# Design review: a nanobody against an AlpA family phage regulatory protein

The target was an AlpA family phage regulatory protein from Gammaproteobacteria, or possibly one domain of it.

Target sequence: MKQANRYAPPRADERGALLCAYRESERFVKENERERITSISRTTWWRLEKAGQVPKRKRVGGSTVWLLSDILAWMQK

Starting nanobody (VHH, 121 residues): QVQLVETGGGSVQAGDSLTLSCAASERSFRLFIVGWYRQVPGKEREPVAALPNPEAFRNYADSVEGRFTISRDNAKNTMYLRMSSLKPEDTAVYYCAARHPLSKSPEDYYWGQGTQVTVSS

Predicted structure:
Amino acid sequence: MKQANRYAPPRADERGALLCAYRESERFVKENERERITSISRTTWWRLEKAGQVPKRKRVGGSTVWLLSDILAWMQK
Amino acid sequence: QVQLVETGGGSVQAGDSLTLSCAASERSFRLFIVGWYRQVPGKEREPVAALPNPEAFRNYADSVEGRFTISRDNAKNTMYLRMSSLKPEDTAVYYCAARHPLSKSPEDYYWGQGTQVTVSS
Repeated sequence: MKQANRYAPPRADERGALLCAYRESERFVKENERERITSISRTTWWRLEKAGQVPKRKRVGGSTVWLLSDILAWMQK
Repeated sequence: QVQLVETGGGSVQAGDSLTLSCAASERSFRLFIVGWYRQVPGKEREPVAALPNPEAFRNYADSVEGRFTISRDNAKNTMYLRMSSLKPEDTAVYYCAARHPLSKSPEDYYWGQGTQVTVSS
């Protein structure tokens, strides 16, 4: 069947290597920046989230955010 | 600076297939958003296909959906565009392009020199 593209979070060592490759530190990314990084519309991203194919959002201080390392890891798959 | 070189263009008949390749310099091409654009003389360059990772999100222009497939082999620093069921309307110069995802400028694309595809009826 078909669950070939489900997102799985990377391990901590993989996150560190990825952030290092992009010359970044870990941080939260809000919706506008997530859209700029991924080039995926909010509507499409929401559908992919429901299908488990992108990193799940988090709520931090009333804001919807993603970890940068999750977004970058997703883009590497 | 990322250098991109397209290959695989040529002249074919309507209904034929072609696969274009885009080879990148030895930089970390795998870190970039990549895509294919095309330009017909007298018109603006238009997007054809784009590839954020992973494969599930290969965005296609409506005019090529179902006929073209973008893919990437990160081990070879190479991107591909497989074009099937080609039509005379697909005649254009095809360009590969790359953008660093953390760039804040939409104009921070690197471009190849282009490869001509000609489809005869």

The site combined helical target residues, including Y22, I37 and W74 to Q76, with loop residues such as S39, I40 and the terminal K77. Numbering is sequential along each chain and follows no antibody scheme. All structures and outcomes were computed rather than measured, so every effect on binding is a prediction.

Each variant was built on the best design so far, called the reference, and compared with it. Edited residues belong to the binder, and the partners they touch belong to the target.

## I33T/P54A/H100Y

Initially, I33 in CDR1 lay against M75, P54 in CDR2 against W74 and K77, and H100 in CDR3 against Y22. The edits were predicted to make a tighter binder, which became the reference.

T33 only grazed M75, A54 made backbone-to-backbone hydrogen bonds with M75 and K77, and Y100 added a hydrogen bond to the Y22 backbone. Binder R99 lost its bond to S39. Replacing proline frees a backbone NH, which may have helped, but no edit was isolated.

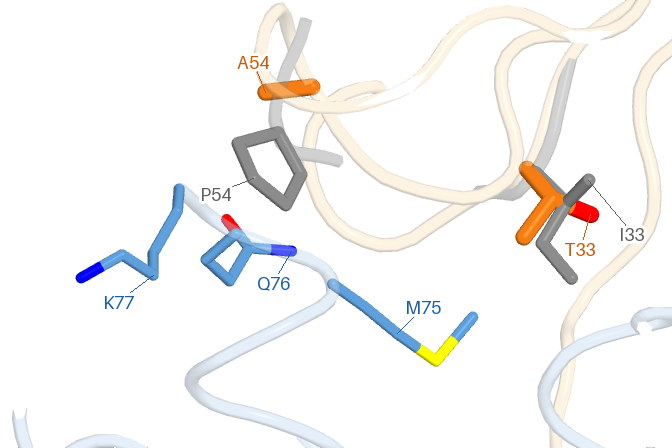
P54A and I33T near target M75, Q76 and K77, with the old binder laid onto the new pose, old side chains gray, new ones orange and target residues blue. These views use one predicted model apiece and draw its polar contacts as dashes; only those that persist from model to model count as bonds in the text.

## Y100R/P101E/L102W

In CDR3, Y100 bonded to Y22, P101 touched Y22 and M75, and L102 nestled among Y22, E24, I37 and L72. The computed effect was much weaker binding, and the reference stood.

No reliable pose emerged. Two charges and a bulky ring may have suited this largely hydrophobic patch poorly.

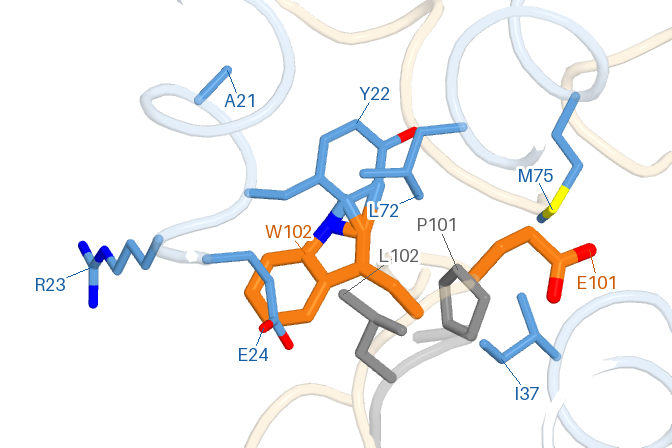
L102W and P101E with target residues including Y22, E24, I37, L72 and M75.

## R30F/F57P/L102Y

R30 in CDR1 bonded through its backbone to Q76, F57 in CDR2 rested on I40 and L48, and L102 occupied the patch around I37. The predicted consequence was greatly weakened binding, so the edits were dropped.

The binder could not be placed with confidence. Proline may have distorted CDR2, or a second aromatic at 102 may again have been too large.

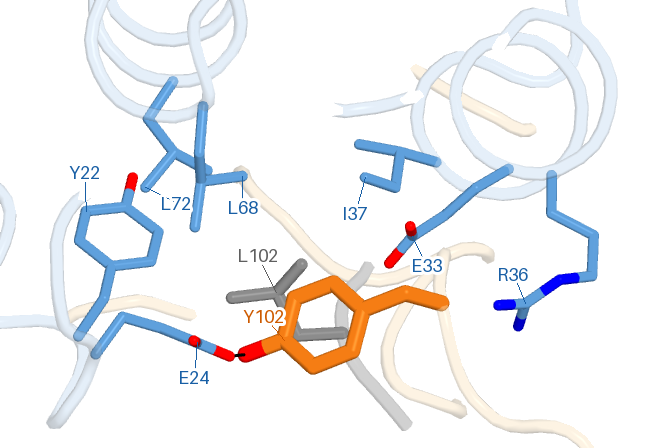
L102Y with target residues including Y22, E24, I37 and L72.

## P52K

P52 in CDR2 leaned on W74. With lysine there, predicted affinity improved, and this variant became the reference.

K52 lay along S39 and I40 and hydrogen-bonded to the S39 backbone. Its long, amine-tipped chain probably helped by reaching a partner that proline could not.

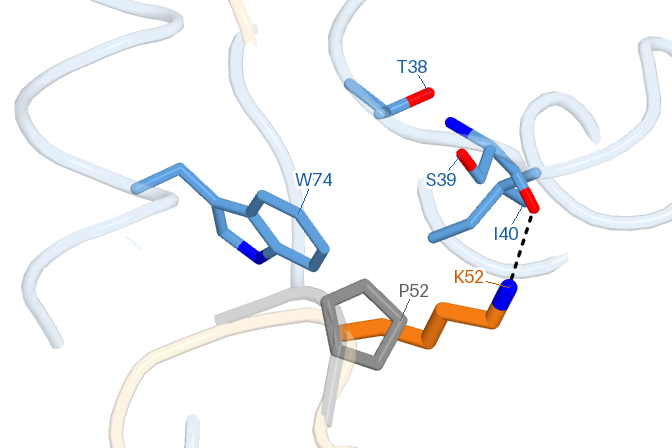
P52K with target T38, S39, I40 and W74.

## L31G/N53Y/A54S

L31 in CDR1 touched A21 and Y22, with a backbone hydrogen bond to the latter. N53 in CDR2 contacted W74 and M75 and bonded to the W74 backbone, while A54 paired with M75 and K77. Introducing the edits sharply lowered modelled affinity, and they were discarded.

Without a trustworthy pose, the cause stayed open. Both the loss of leucine's side chain and crowding at 53 were plausible.

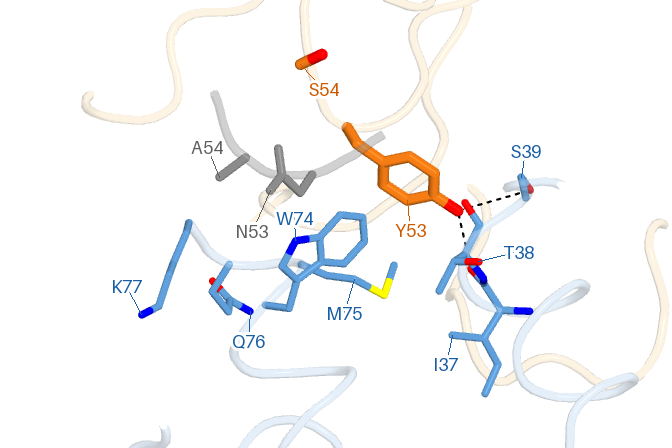
N53Y and A54S with target I37 to S39 and W74 to K77.

## L31T/S103V

L31 sat against A21 and Y22, whereas S103 in CDR3 only brushed R36. In the model, the pair rendered the binder less sticky toward the target and was not kept.

T31 still touched Y22 but lost A21 and the backbone bond. V103 found no lasting partner, and binder K52 lost I40. The shorter residue at 31 seemed the likelier cause.

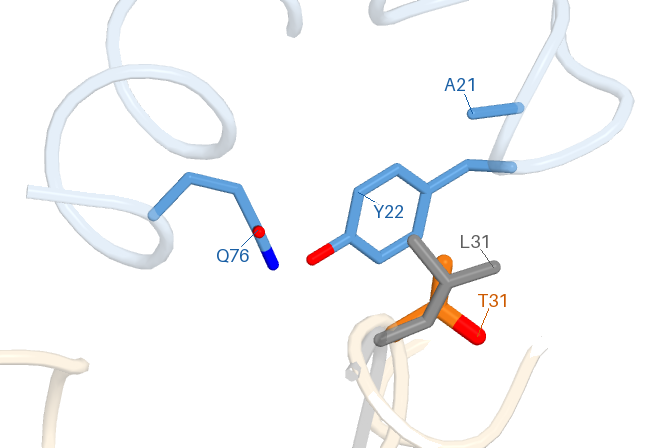
L31T with target A21, Y22 and Q76.

## R30L

R30 held Q76 through a backbone hydrogen bond. R30L was predicted to give a looser binder than the reference and was set aside.

L30 kept that bond, so the contacts did not explain the decline.

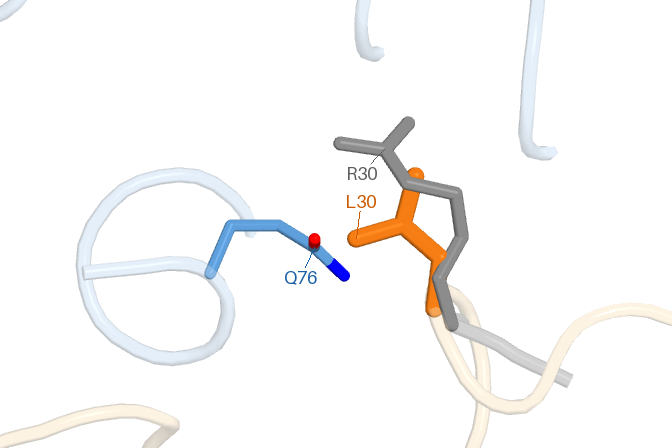
R30L with target Q76.

## L31M

L31 contacted A21 and Y22. The expected effect of methionine was weaker binding, so leucine stayed.

M31 reproduced leucine's contacts, and binder R30 even gained a hydrogen bond to Q76. The contacts offered no explanation, although a more flexible side chain may cost more to hold in place.

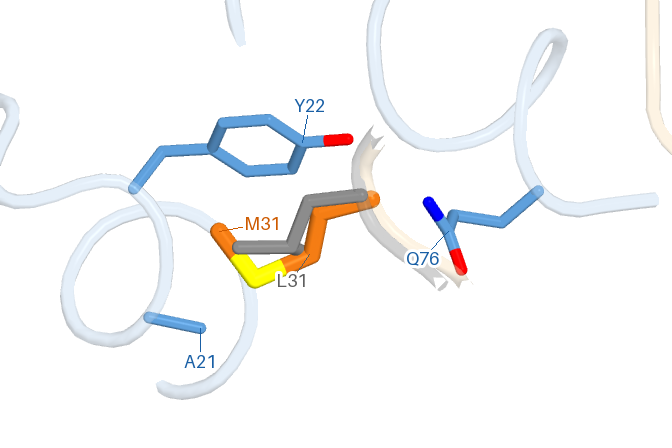
L31M with target A21, Y22 and Q76.

## L31K/Y100F

L31 and Y100 each touched Y22 and hydrogen-bonded to it. The computed consequence was severely weakened binding, and neither edit was retained.

Both new residues still touched Y22, and K31 bonded to the A21 backbone, but both hydrogen bonds to Y22 vanished. The missing tyrosine hydroxyl, the charge at 31 or both could have been responsible.

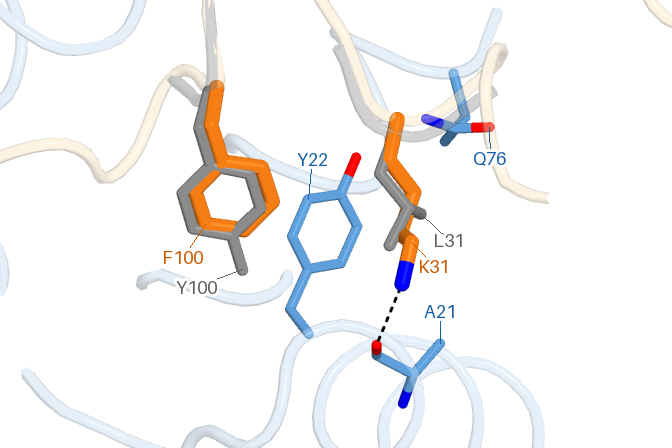
L31K and Y100F with target A21, Y22 and Q76.

## N53H

N53 fitted against W74 and M75 and bonded to the W74 backbone. Predicted affinity declined with histidine, leaving the reference unchanged.

H53 merely skimmed T38. Binder K52 lost its S39 bond and I40 contact, and binder E55 its backbone bond with K77. The larger ring apparently unsettled the surrounding loop.

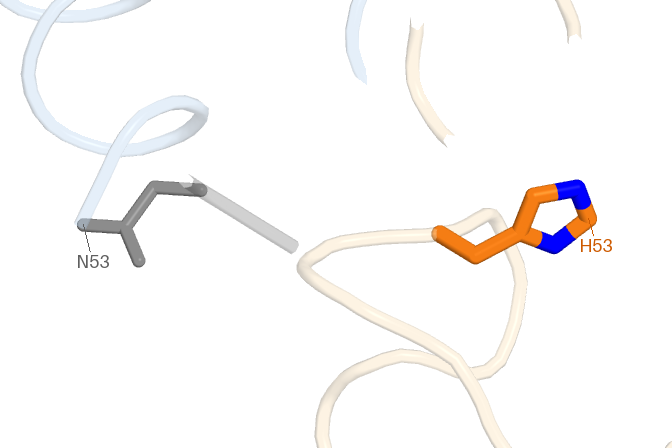
N53H, with the old binder laid onto the new pose and no target residue near enough to draw.

## F32Y/E55H

F32 in CDR1 had no consistent target contact, and E55 in CDR2 paired with the K77 backbone. Introducing F32Y/E55H raised predicted affinity, and the variant became the reference.

H55 kept the pairing and also rested against K77, while Y32 still lacked a steady partner. Binder K52 no longer lay along S39 and I40 but kept its hydrogen bond. The added K77 contact may explain the gain, though an indirect effect of Y32 was not excluded.

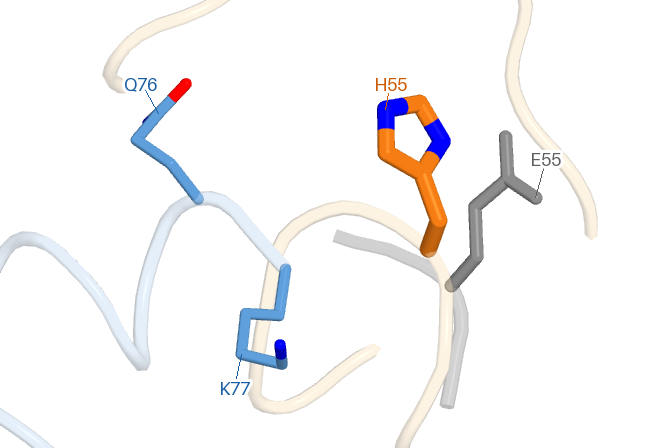
E55H with target Q76 and K77.

## A54L/P101L

A54 paired with M75 and K77 and touched Q76, while P101 touched M75. The edits rendered the modelled binder far less sticky and were rejected.

L54 preserved alanine's contacts, and L101 reached Y22 and I37 as well as M75. These added contacts did not explain the loss. Proline may have been holding CDR3 in a useful shape.

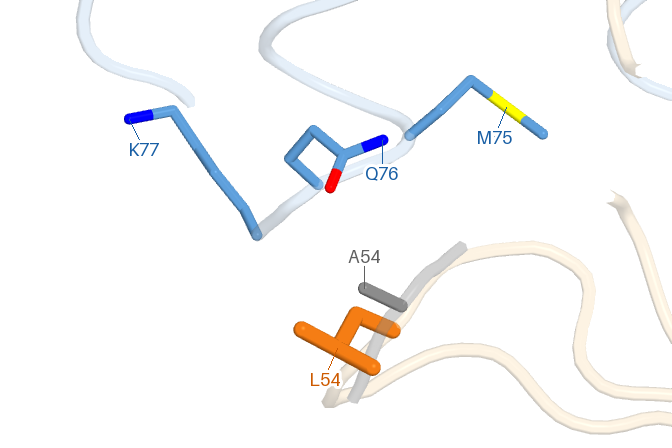
A54L, from the paired edit, with target M75, Q76 and K77.

## R30I

R30 still bonded to Q76 through its backbone. R30I was predicted to leave the binder neither tighter nor looser, and the reference stayed.

I30 made the same bond, and binder K52 regained I40. A backbone contact can survive a side-chain swap, though that did not explain why leucine had fared worse in the earlier reference.

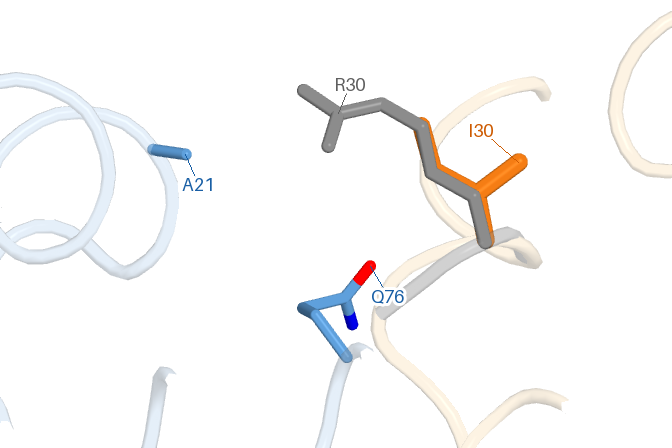
R30I with target A21 and Q76.

## A54L

A54, paired with M75 and K77 and touching Q76, was now edited alone. Binding was expected to be about as strong as before, and alanine was retained.

L54 kept those contacts, and new hydrogen bonds from binder R30 and A56 brought no evident benefit. This tolerance pointed to P101L, alone or in combination, as the source of the A54L/P101L loss.

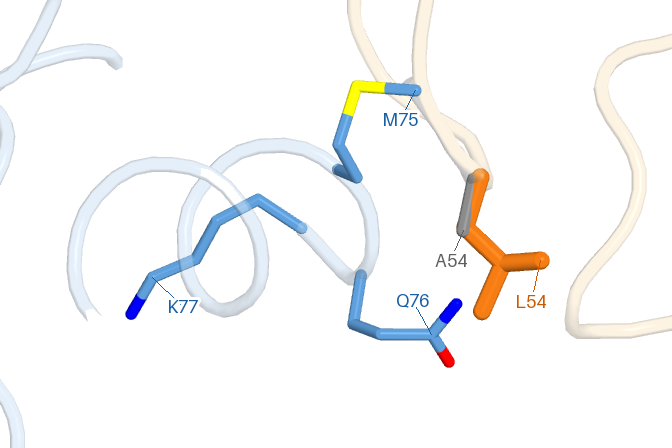
A54L alone, with target M75, Q76 and K77.

## T33I/A54P/Y100H

These edits restored three starting residues. T33 grazed M75, A54 paired with M75 and K77, and Y100 bonded to Y22. The predicted consequence was greatly weakened binding, and the reference held.

I33 just reached I37. P54 and H100 still touched the target but made no hydrogen bonds, and binder H55 and R99 lost theirs to K77 and R36. This suggested that bonds to the target backbone mattered, without separating the three edits.

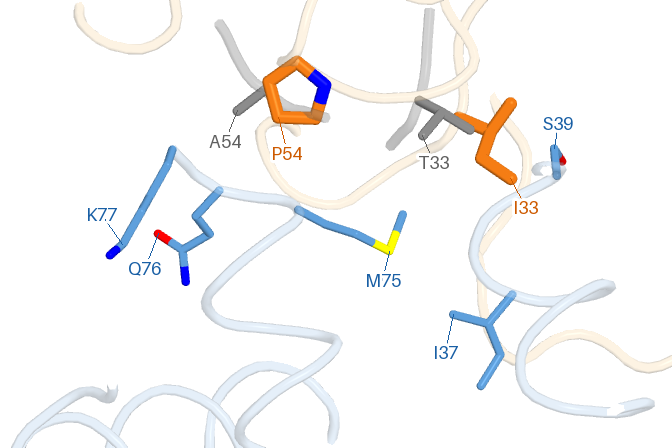
A54P and T33I with target I37, S39 and M75 to K77.

## R30Y/N53S

R30 bonded to Q76, and N53 to the W74 backbone. Computed affinity showed no real departure from the reference, which was kept.

Y30 preserved the backbone bond. S53 stayed against W74 and M75 and bonded to the K77 backbone instead, suggesting that a small polar residue could fit where histidine had not.

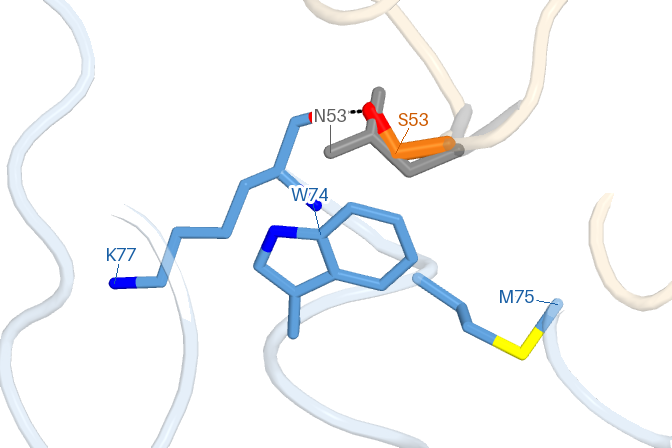
N53S with target W74, M75 and K77.

## F32Y/I33T/P52K/P54A/E55H/H100Y

The best design overall carried these six edits. It had a confidently modelled interface and was predicted to bind far better than the starting nanobody.

Final sequence: QVQLVETGGGSVQAGDSLTLSCAASERSFRLYTVGWYRQVPGKEREPVAALKNAHAFRNYADSVEGRFTISRDNAKNTMYLRMSSLKPEDTAVYYCAARYPLSKSPEDYYWGQGTQVTVSS

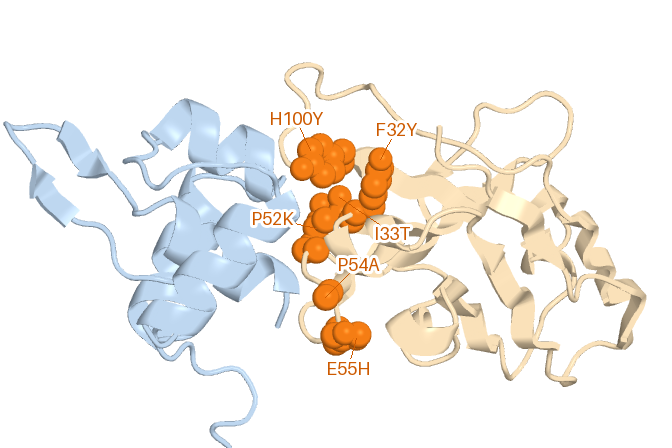
The final complex, with the target pale blue, the binder pale orange and side chains that differ from the start as orange spheres.

## What this target wants from a binder

The predictions favored hydrogen bonds to the target's backbone. In CDR2, that meant lysine at 52 reaching S39, a small polar residue at 53 beside W74, and backbone pairing from 54 and 55 to M75 and K77. Alanine or leucine served at 54, and histidine at 55 was favored together with tyrosine at 32.

Around target Y22, they favored leucine at binder positions 31 and 102, tyrosine at 100 and proline at 101. Binder F57 covered I40, L48 and W74, although neither it nor L102 was edited alone. Position 30 bonded through its backbone and tolerated some substitutions, but not all.

The predictions argued against replacing binder L31 or P101 and against rings at 53. On the weaker evidence of combined edits, they also disfavored proline at 54 or 57, charges at 100 and 101, and aromatics at 102.